# Substitutions in a nanobody directed at a thioredoxin family protein

The target was a thioredoxin family protein from the Bacillus cereus group.

Target sequence: MIQIIDFYRDGCEPCNKLSVELDKVKEAYGDKVVIDKINAETHPDIAAAHGIMGVPVIKMYVGEEVVYQGKGYHPYELLEAKIEENL

Starting nanobody, numbered sequentially along the chain: QVQLQESGGGLVQPGGSLRLSCAASGSTISSYIVGWYRQDPGKGRELVALIFTGGVTGYAGSVKGRFTISRDNAKNTVYLEMSSLKPEDTAVYYCNARNLRNVAGNEEFWGQGTQVTVSS

Structure prediction before any mutation:
């Protein structure tokens, strides 16, 4: 199982586009992925605990290991490739 | 609606250990991001440790390596294991649960708090 944490803020167009792509990932992978979306602006303590200084950022985990971290918009096909590398 | 009850606080000497429990009722804790916060009188609540719905954790720098957050979904309970306790860890510790939407005030629940006192 792969865990994805998506850090975003309100009023962030690339965050909105990434969120749509992550919805496609959840639809395609079902129980193989868990996606948590966190508003870094209203929860700056959570963002700071994960070293997040800007949005959007995704962090992808297997267990406690970060297997991918990326800034900015990600199309579904890139997300799929990263997921497939770690299934 | 989730109700949270903390327990396990108390008085401990420096270097000692405590295990805090956050028992949830009314809904399953596995659907929430759960955190431990602490507060000195007259100050705001400070994040100590966090566990996401998939089990990924995060820690404040002041407690990293000393505290461990964990979740037992079968017992509907989240734990904070504290070791190498210091006088500056003295505070009221609160459990917090929030859903994935993180809407201010709508899907956030707090427990009543449990006192931890580290004193020689």
């Amino acid at each position: 199982m792969i865990q994805i944490i998506d850090f975003y803020r309100d009023g962030c167009e690339p965050c909105n586009k990434l969120s749509v792509e992550l919805d496609k990932v959840k639809e395609a992978y079902g129980d193989k992925v868990v996606i948590d979306k966190i508003n870094a602006e209203t929860h700056p303590d959570i963002a700071a605990a994960h070293g997040i200084m800007g949005v959007p950022v995704i962090k992808m985990y297997v267990g406690e290991e970060v297997v991918y971290q990326g800034k900015g918009y990600h199309p579904y096909e890139l997300l799929e490739a990263k997921i497939e590398e770690n299934l | 609606q989730v109700q949270l009850q903390e327990s396990g606080g108390g008085l401990v000497q420096p270097g000692g250990s405590l295990r805090l429990s956050c028992a949830a009722s009314g809904s399953t804790i596995s659907s929430y991001i759960v955190g431990w916060y602490r507060q000195d009188p007259g100050k705001g609540r400070e994040l100590v440790a966090l566990i996401f719905t998939g089990g990924v954790t995060g820690y404040a720098g002041s407690v990293k390596g000393r505290f461990t957050i964990s979740r037992d979904n079968a017992k509907n309970t989240v734990y904070l294991e504290m070791s190498s306790l210091k006088p500056e860890d003295t505070a009221v510790y609160y459990c917090n649960a929030r859903n994935l939407r993180n809407v201010a005030g709508n899907e956030e629940f707090w427990g009543q708090g449990t006192q931890v006192t580290v004193s020689s």

All structures and binding changes were computed, and none was measured in the laboratory.

## Round 1

Once F52L+T53Q+T57D+Y59D was introduced in CDR2, the predicted interaction weakened, and the starting design remained the reference. Binder F52 had packed against target I5, D36, I46 and H50, and T53 had hydrogen-bonded to target D36, while the other two residues only grazed the target. The variant had no reliable pose, and no single substitution could be blamed.

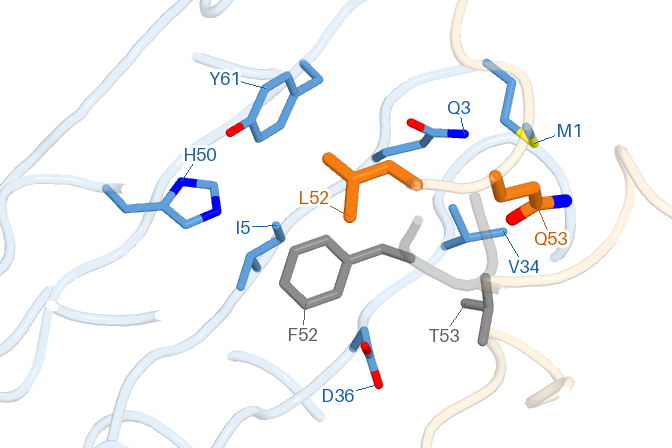
F52L and T53Q near target I5, D36 and H50, with old side chains in gray, new ones in orange and target residues in blue. Each close-up shows one of several predicted models, with close polar atoms joined by dashes; the text counts only contacts that most of the models share.

## Round 2

After R98Y in CDR3, the binder was predicted to hold the target more tightly, and this variant became the reference. Arginine had hydrogen-bonded to target H43 and packed against H43 and I46. Tyrosine kept only the H43 packing, while binder L100 gained contact with target K37 and binder F52 lost target I46. An aromatic ring may suit the neighboring histidine, although the contacts alone did not explain the gain.

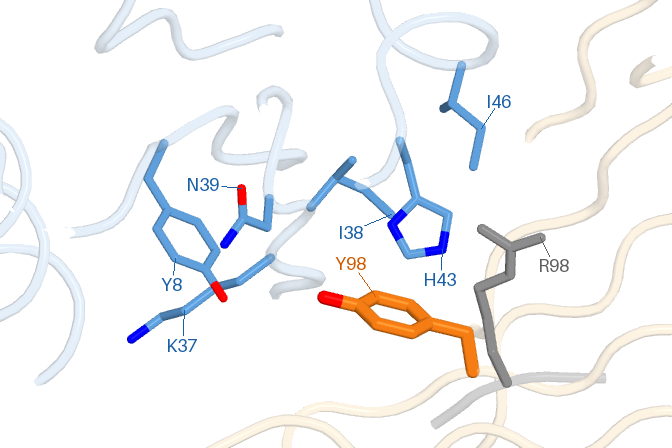
R98Y with target I38, N39, H43 and I46.

## Round 3

Predicted affinity following G58V in CDR2 was essentially unchanged, and the reference was kept. Valine packed against target H50, which glycine had only brushed, but this brought no evident benefit.

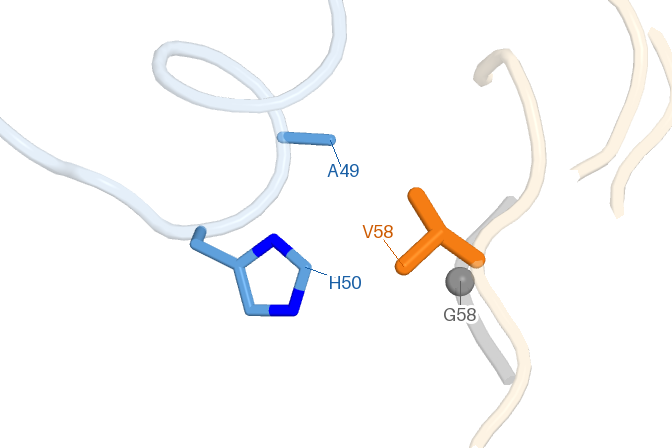
G58V with target A49 and H50.

## Round 4

L100A in CDR3 improved predicted binding and was carried forward. Leucine had packed against target K37, whereas alanine packed against D36 and formed a backbone-to-backbone hydrogen bond with K37. The smaller side chain probably let the loop approach this target strand. Binder Y98 and T57 also gained hydrogen bonds, to the target's N39 backbone and E64 respectively, while binder V56 lost target I5.

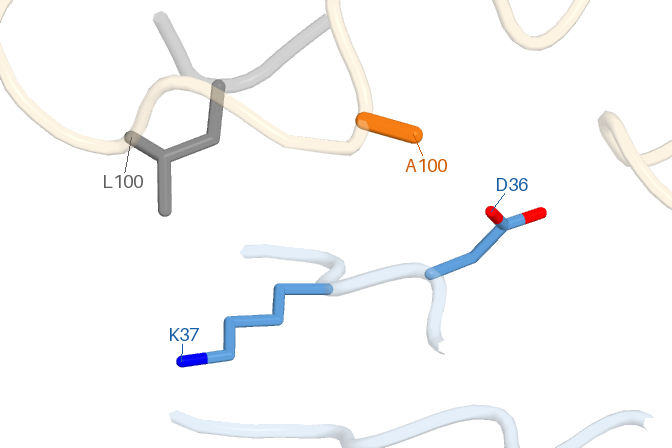
L100A with target D36 and K37, the old binder superposed on the new pose.

## Round 5

With F52M+R101I+A104R+E108D, the modelled interaction strengthened, giving a new reference. In CDR2, methionine retained phenylalanine's packing against target I5, D36 and I38 but not H50. In CDR3, position 101 remained peripheral, and D108 added packing to the existing hydrogen bond with target H43. Where alanine had made no stable contact, R104 packed against target Y8 and K37 and hydrogen-bonded to N16 and the C15 backbone. Binder N102 also paired its backbone with that of target I35. The gain could not be assigned to any one substitution.

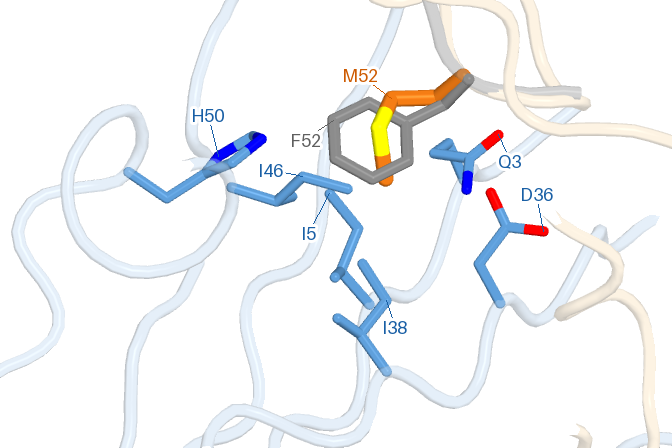
F52M with target I5, D36, I38 and H50.

## Round 6

After L50F+G54T+G55E+Y98W, the binder was predicted to hold the target far more loosely than the reference did, and the set was discarded. Binder L50 had packed against target I46, the G54 backbone had bonded to target Q3, and G55 had lain near target E64. Binder Y98 had fitted against target I38, H43 and I46. Crowding or charge repulsion was plausible, but no dependable pose emerged to show it.

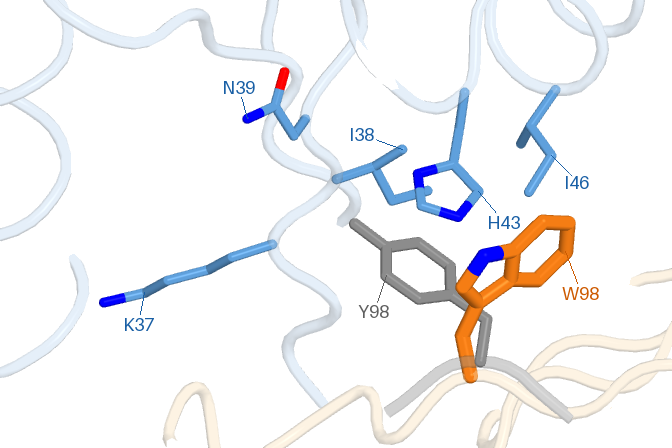
Y98W with target I38, N39, H43 and I46, the variant superposed on the earlier pose.

## Round 7

Computed affinity following A100V+V103F+R104Y+D108M in CDR3 was much lower, so the reference stood. The set enlarged A100, beside the target's K37 backbone, and the peripheral V103. It also removed the side chains that hydrogen-bonded to target C15, N16 and H43. The variant could not be placed with confidence, leaving the cause unresolved.

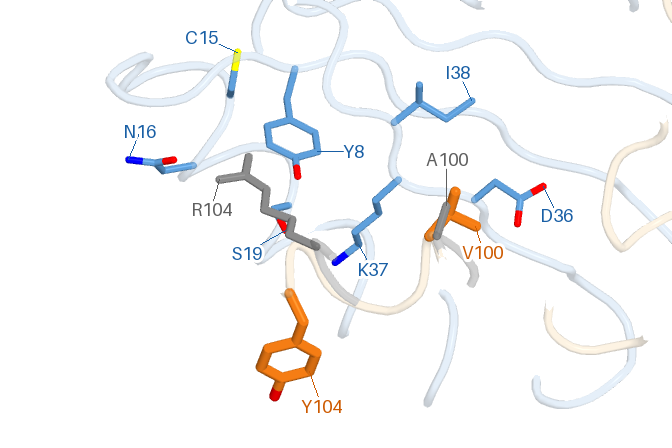
R104Y and A100V with target Y8, C15, N16 and K37, the variant superposed on the earlier pose.

## Round 8

G58V, now on the round 5 background, improved predicted binding and was adopted. Glycine had made no stable contact, whereas valine packed against both A49 and H50 of the target helix. Binder N102 also gained a hydrogen bond to the target's I35 backbone. In round 3 the valine had reached only H50, suggesting that its value depended on how the rest of the binder was seated.

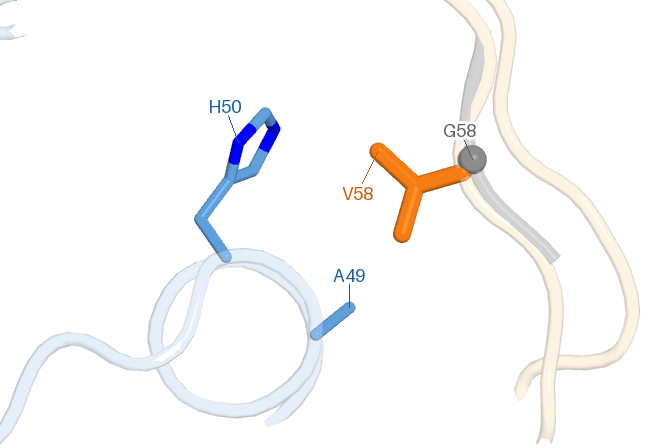
G58V with target A49 and H50.

## Round 9

Once R104G was introduced in CDR3, the predicted interaction stayed about the same, and the reference was retained. Glycine gave up arginine's contacts with target C15, N16 and K37 and scarcely reached Y8. Binder V103 and A100 gained packing against target Y8 and D36 respectively, while binder I101 and N102 lost contacts. The arginine thus appeared dispensable, perhaps because the loop could readjust.

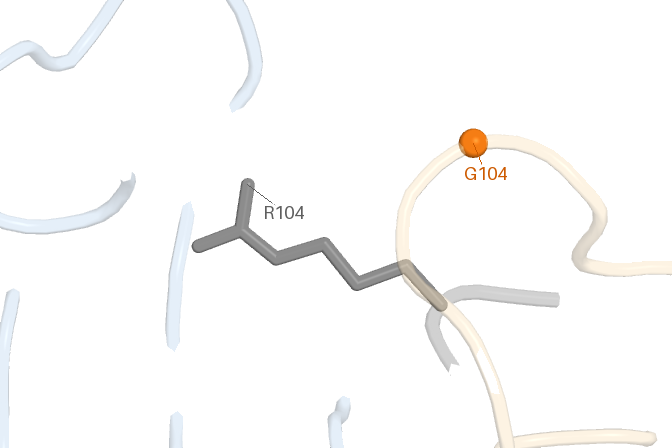
R104G, the old binder superposed on the new pose, with no target residue close enough to be drawn.

## Round 10

After Y98F, the binder was expected to hold the target more loosely, and tyrosine was kept. Phenylalanine still packed against target H43 and I46 but lost I38 and the hydrogen bond to the N39 backbone. New bonds from binder N106 to the target's K37 and N39 backbone did not compensate. The hydroxyl, the only difference between these side chains, probably helped anchor the ring.

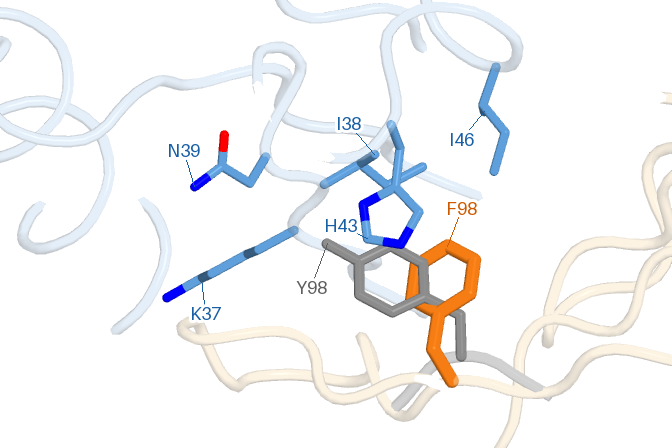
Y98F with target I38, N39, H43 and I46.

## Round 11

Predicted affinity following G55S in CDR2 was lower, and the substitution was dropped. Glycine had grazed target Q3 and E64, and serine grazed only E64. So small a contact change did not explain the loss, although the loop may need a backbone conformation that glycine adopts more easily.

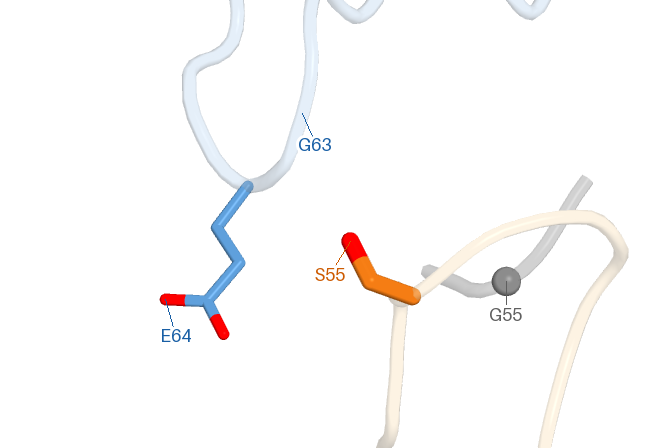
G55S with target G63 and E64.

## Round 12

M52N gave much poorer predicted binding and was not retained. Methionine had packed against target I5, D36 and H50, whereas asparagine only hydrogen-bonded to D36. A short polar side chain probably left this partly hydrophobic patch poorly covered.

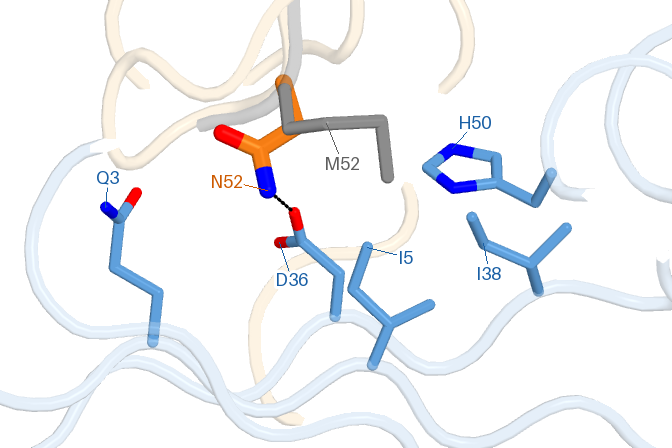
M52N with target I5, D36 and H50.

## Round 13

With I101Y in CDR3, the modelled interaction was largely unaltered, and the reference stayed. Both side chains packed against target V34, so the larger ring apparently added little. Binder T53 shifted its packing from target D36 to V34, and binder N102 lost a bond to the target's I35 backbone.

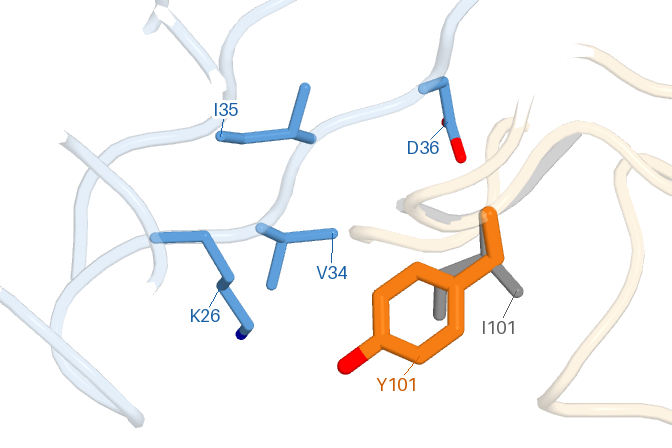
I101Y with target K26, V34, I35 and D36.

## Round 14

After I33M in CDR1, the binder was predicted to hold the target much more loosely, so isoleucine was kept. It had packed against target D36 and I38, while methionine contacted I38 and I46 instead. Binder I101 and N102 also lost contacts. The compact, branched side chain may fit the strand better than a longer, flexible one.

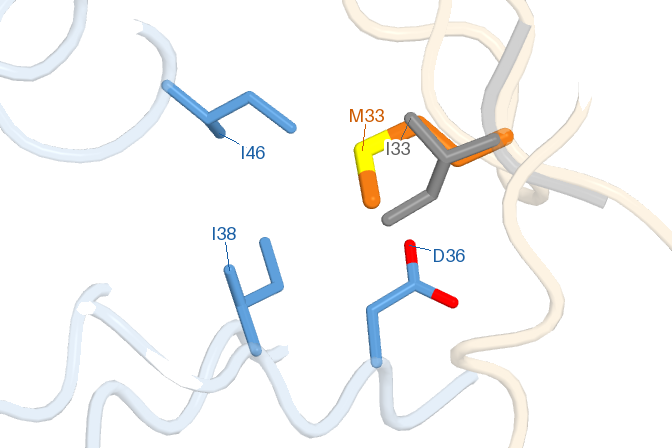
I33M with target D36, I38 and I46.

## Round 15

Computed affinity following L50Y+M52I+Y98L+R104Y was far lower, and the set was rejected. Binder Y50 kept target I46 and added a hydrogen bond to H50, and Y104 exchanged target N16 for S19. However, I52 lost target D36 and H50 while gaining Q3, L98 retained only H43, and binder V58 left target A49 and H50. Poorer packing across these sites was a likely cause, though individual effects were inseparable.

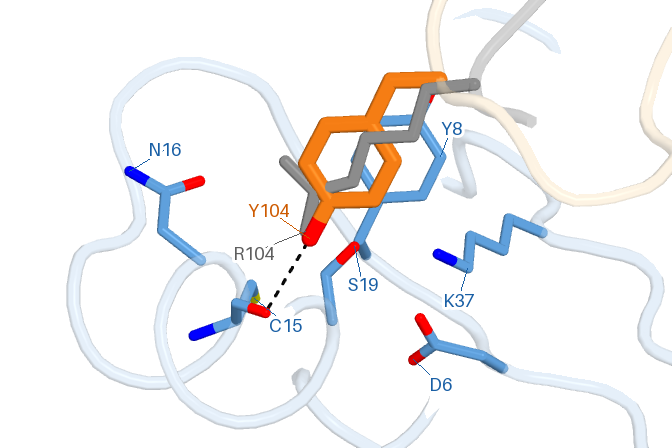
R104Y with target Y8, C15, N16, S19 and K37.

## Round 16

T53V in CDR2 sharply reduced predicted binding and was discarded. Threonine had hydrogen-bonded to target D36 through both backbone and side chain. Valine, similar in shape but lacking the hydroxyl, packed against target V34 and D36 and made neither bond. The target carboxylate probably needed a polar partner here.

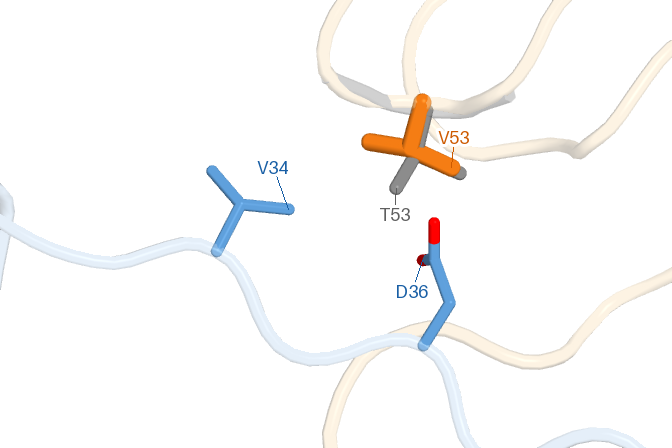
T53V with target V34 and D36.

## Round 17

Once V103T was introduced in CDR3, the predicted interaction persisted at about the same strength, and the reference was unchanged. Either residue only skimmed target K37, and binder N102 gained a bond to that lysine. The I101 and N102 contacts with target V34 and I35 that had disappeared in rounds 14 and 16 were lost here too, so they were unlikely to explain those declines.

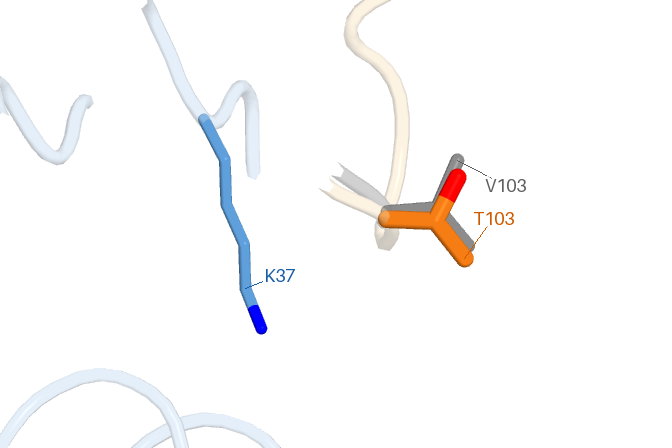
V103T with target K37.

## Final design and target preferences

The best design was the round 8 variant, carrying F52M+G58V+R98Y+L100A+R101I+A104R+E108D. It had a confidently modelled interface and far better predicted binding than the starting nanobody.

Final sequence: QVQLQESGGGLVQPGGSLRLSCAASGSTISSYIVGWYRQDPGKGRELVALIMTGGVTVYAGSVKGRFTISRDNAKNTVYLEMSSLKPEDTAVYYCNAYNAINVRGNEDFWGQGTQVTVSS

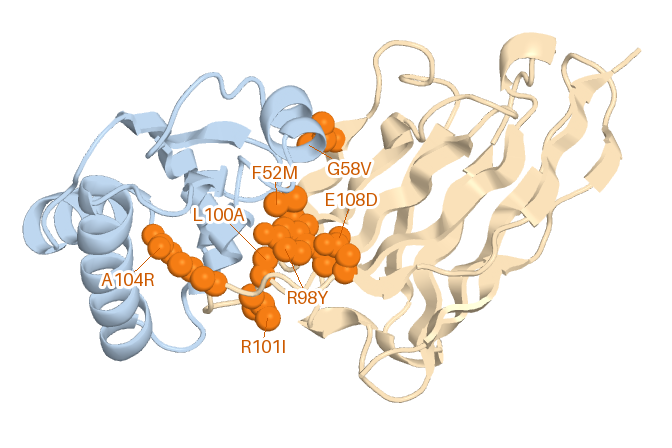
The final complex, with the target in pale blue, the binder in pale orange and side chains that differ from the start as orange spheres.

The predictions favored a binder fitted against the target's V34–N39 strand and neighboring H43–H50 surface. Around target D36, they favored branched I33, a hydrogen-bonding T53 and a sizeable nonpolar residue at binder position 52 that also covered target I5. In CDR3, they favored Y98, with its ring against target H43 and its hydroxyl at the N39 backbone, and a small residue at 100 that allowed backbone pairing with target K37. Binder V58 helped when it reached both target A49 and H50, and glycine was preferred to serine at binder position 55.

Binder positions 101, 103 and 104 tolerated the single substitutions tried, while the contacts of binder Y37 and L47 with target D45 went untested. The predictions argued against removing the hydroxyl at binder position 53 or 98, placing a short polar residue at 52, or exchanging I33 for methionine.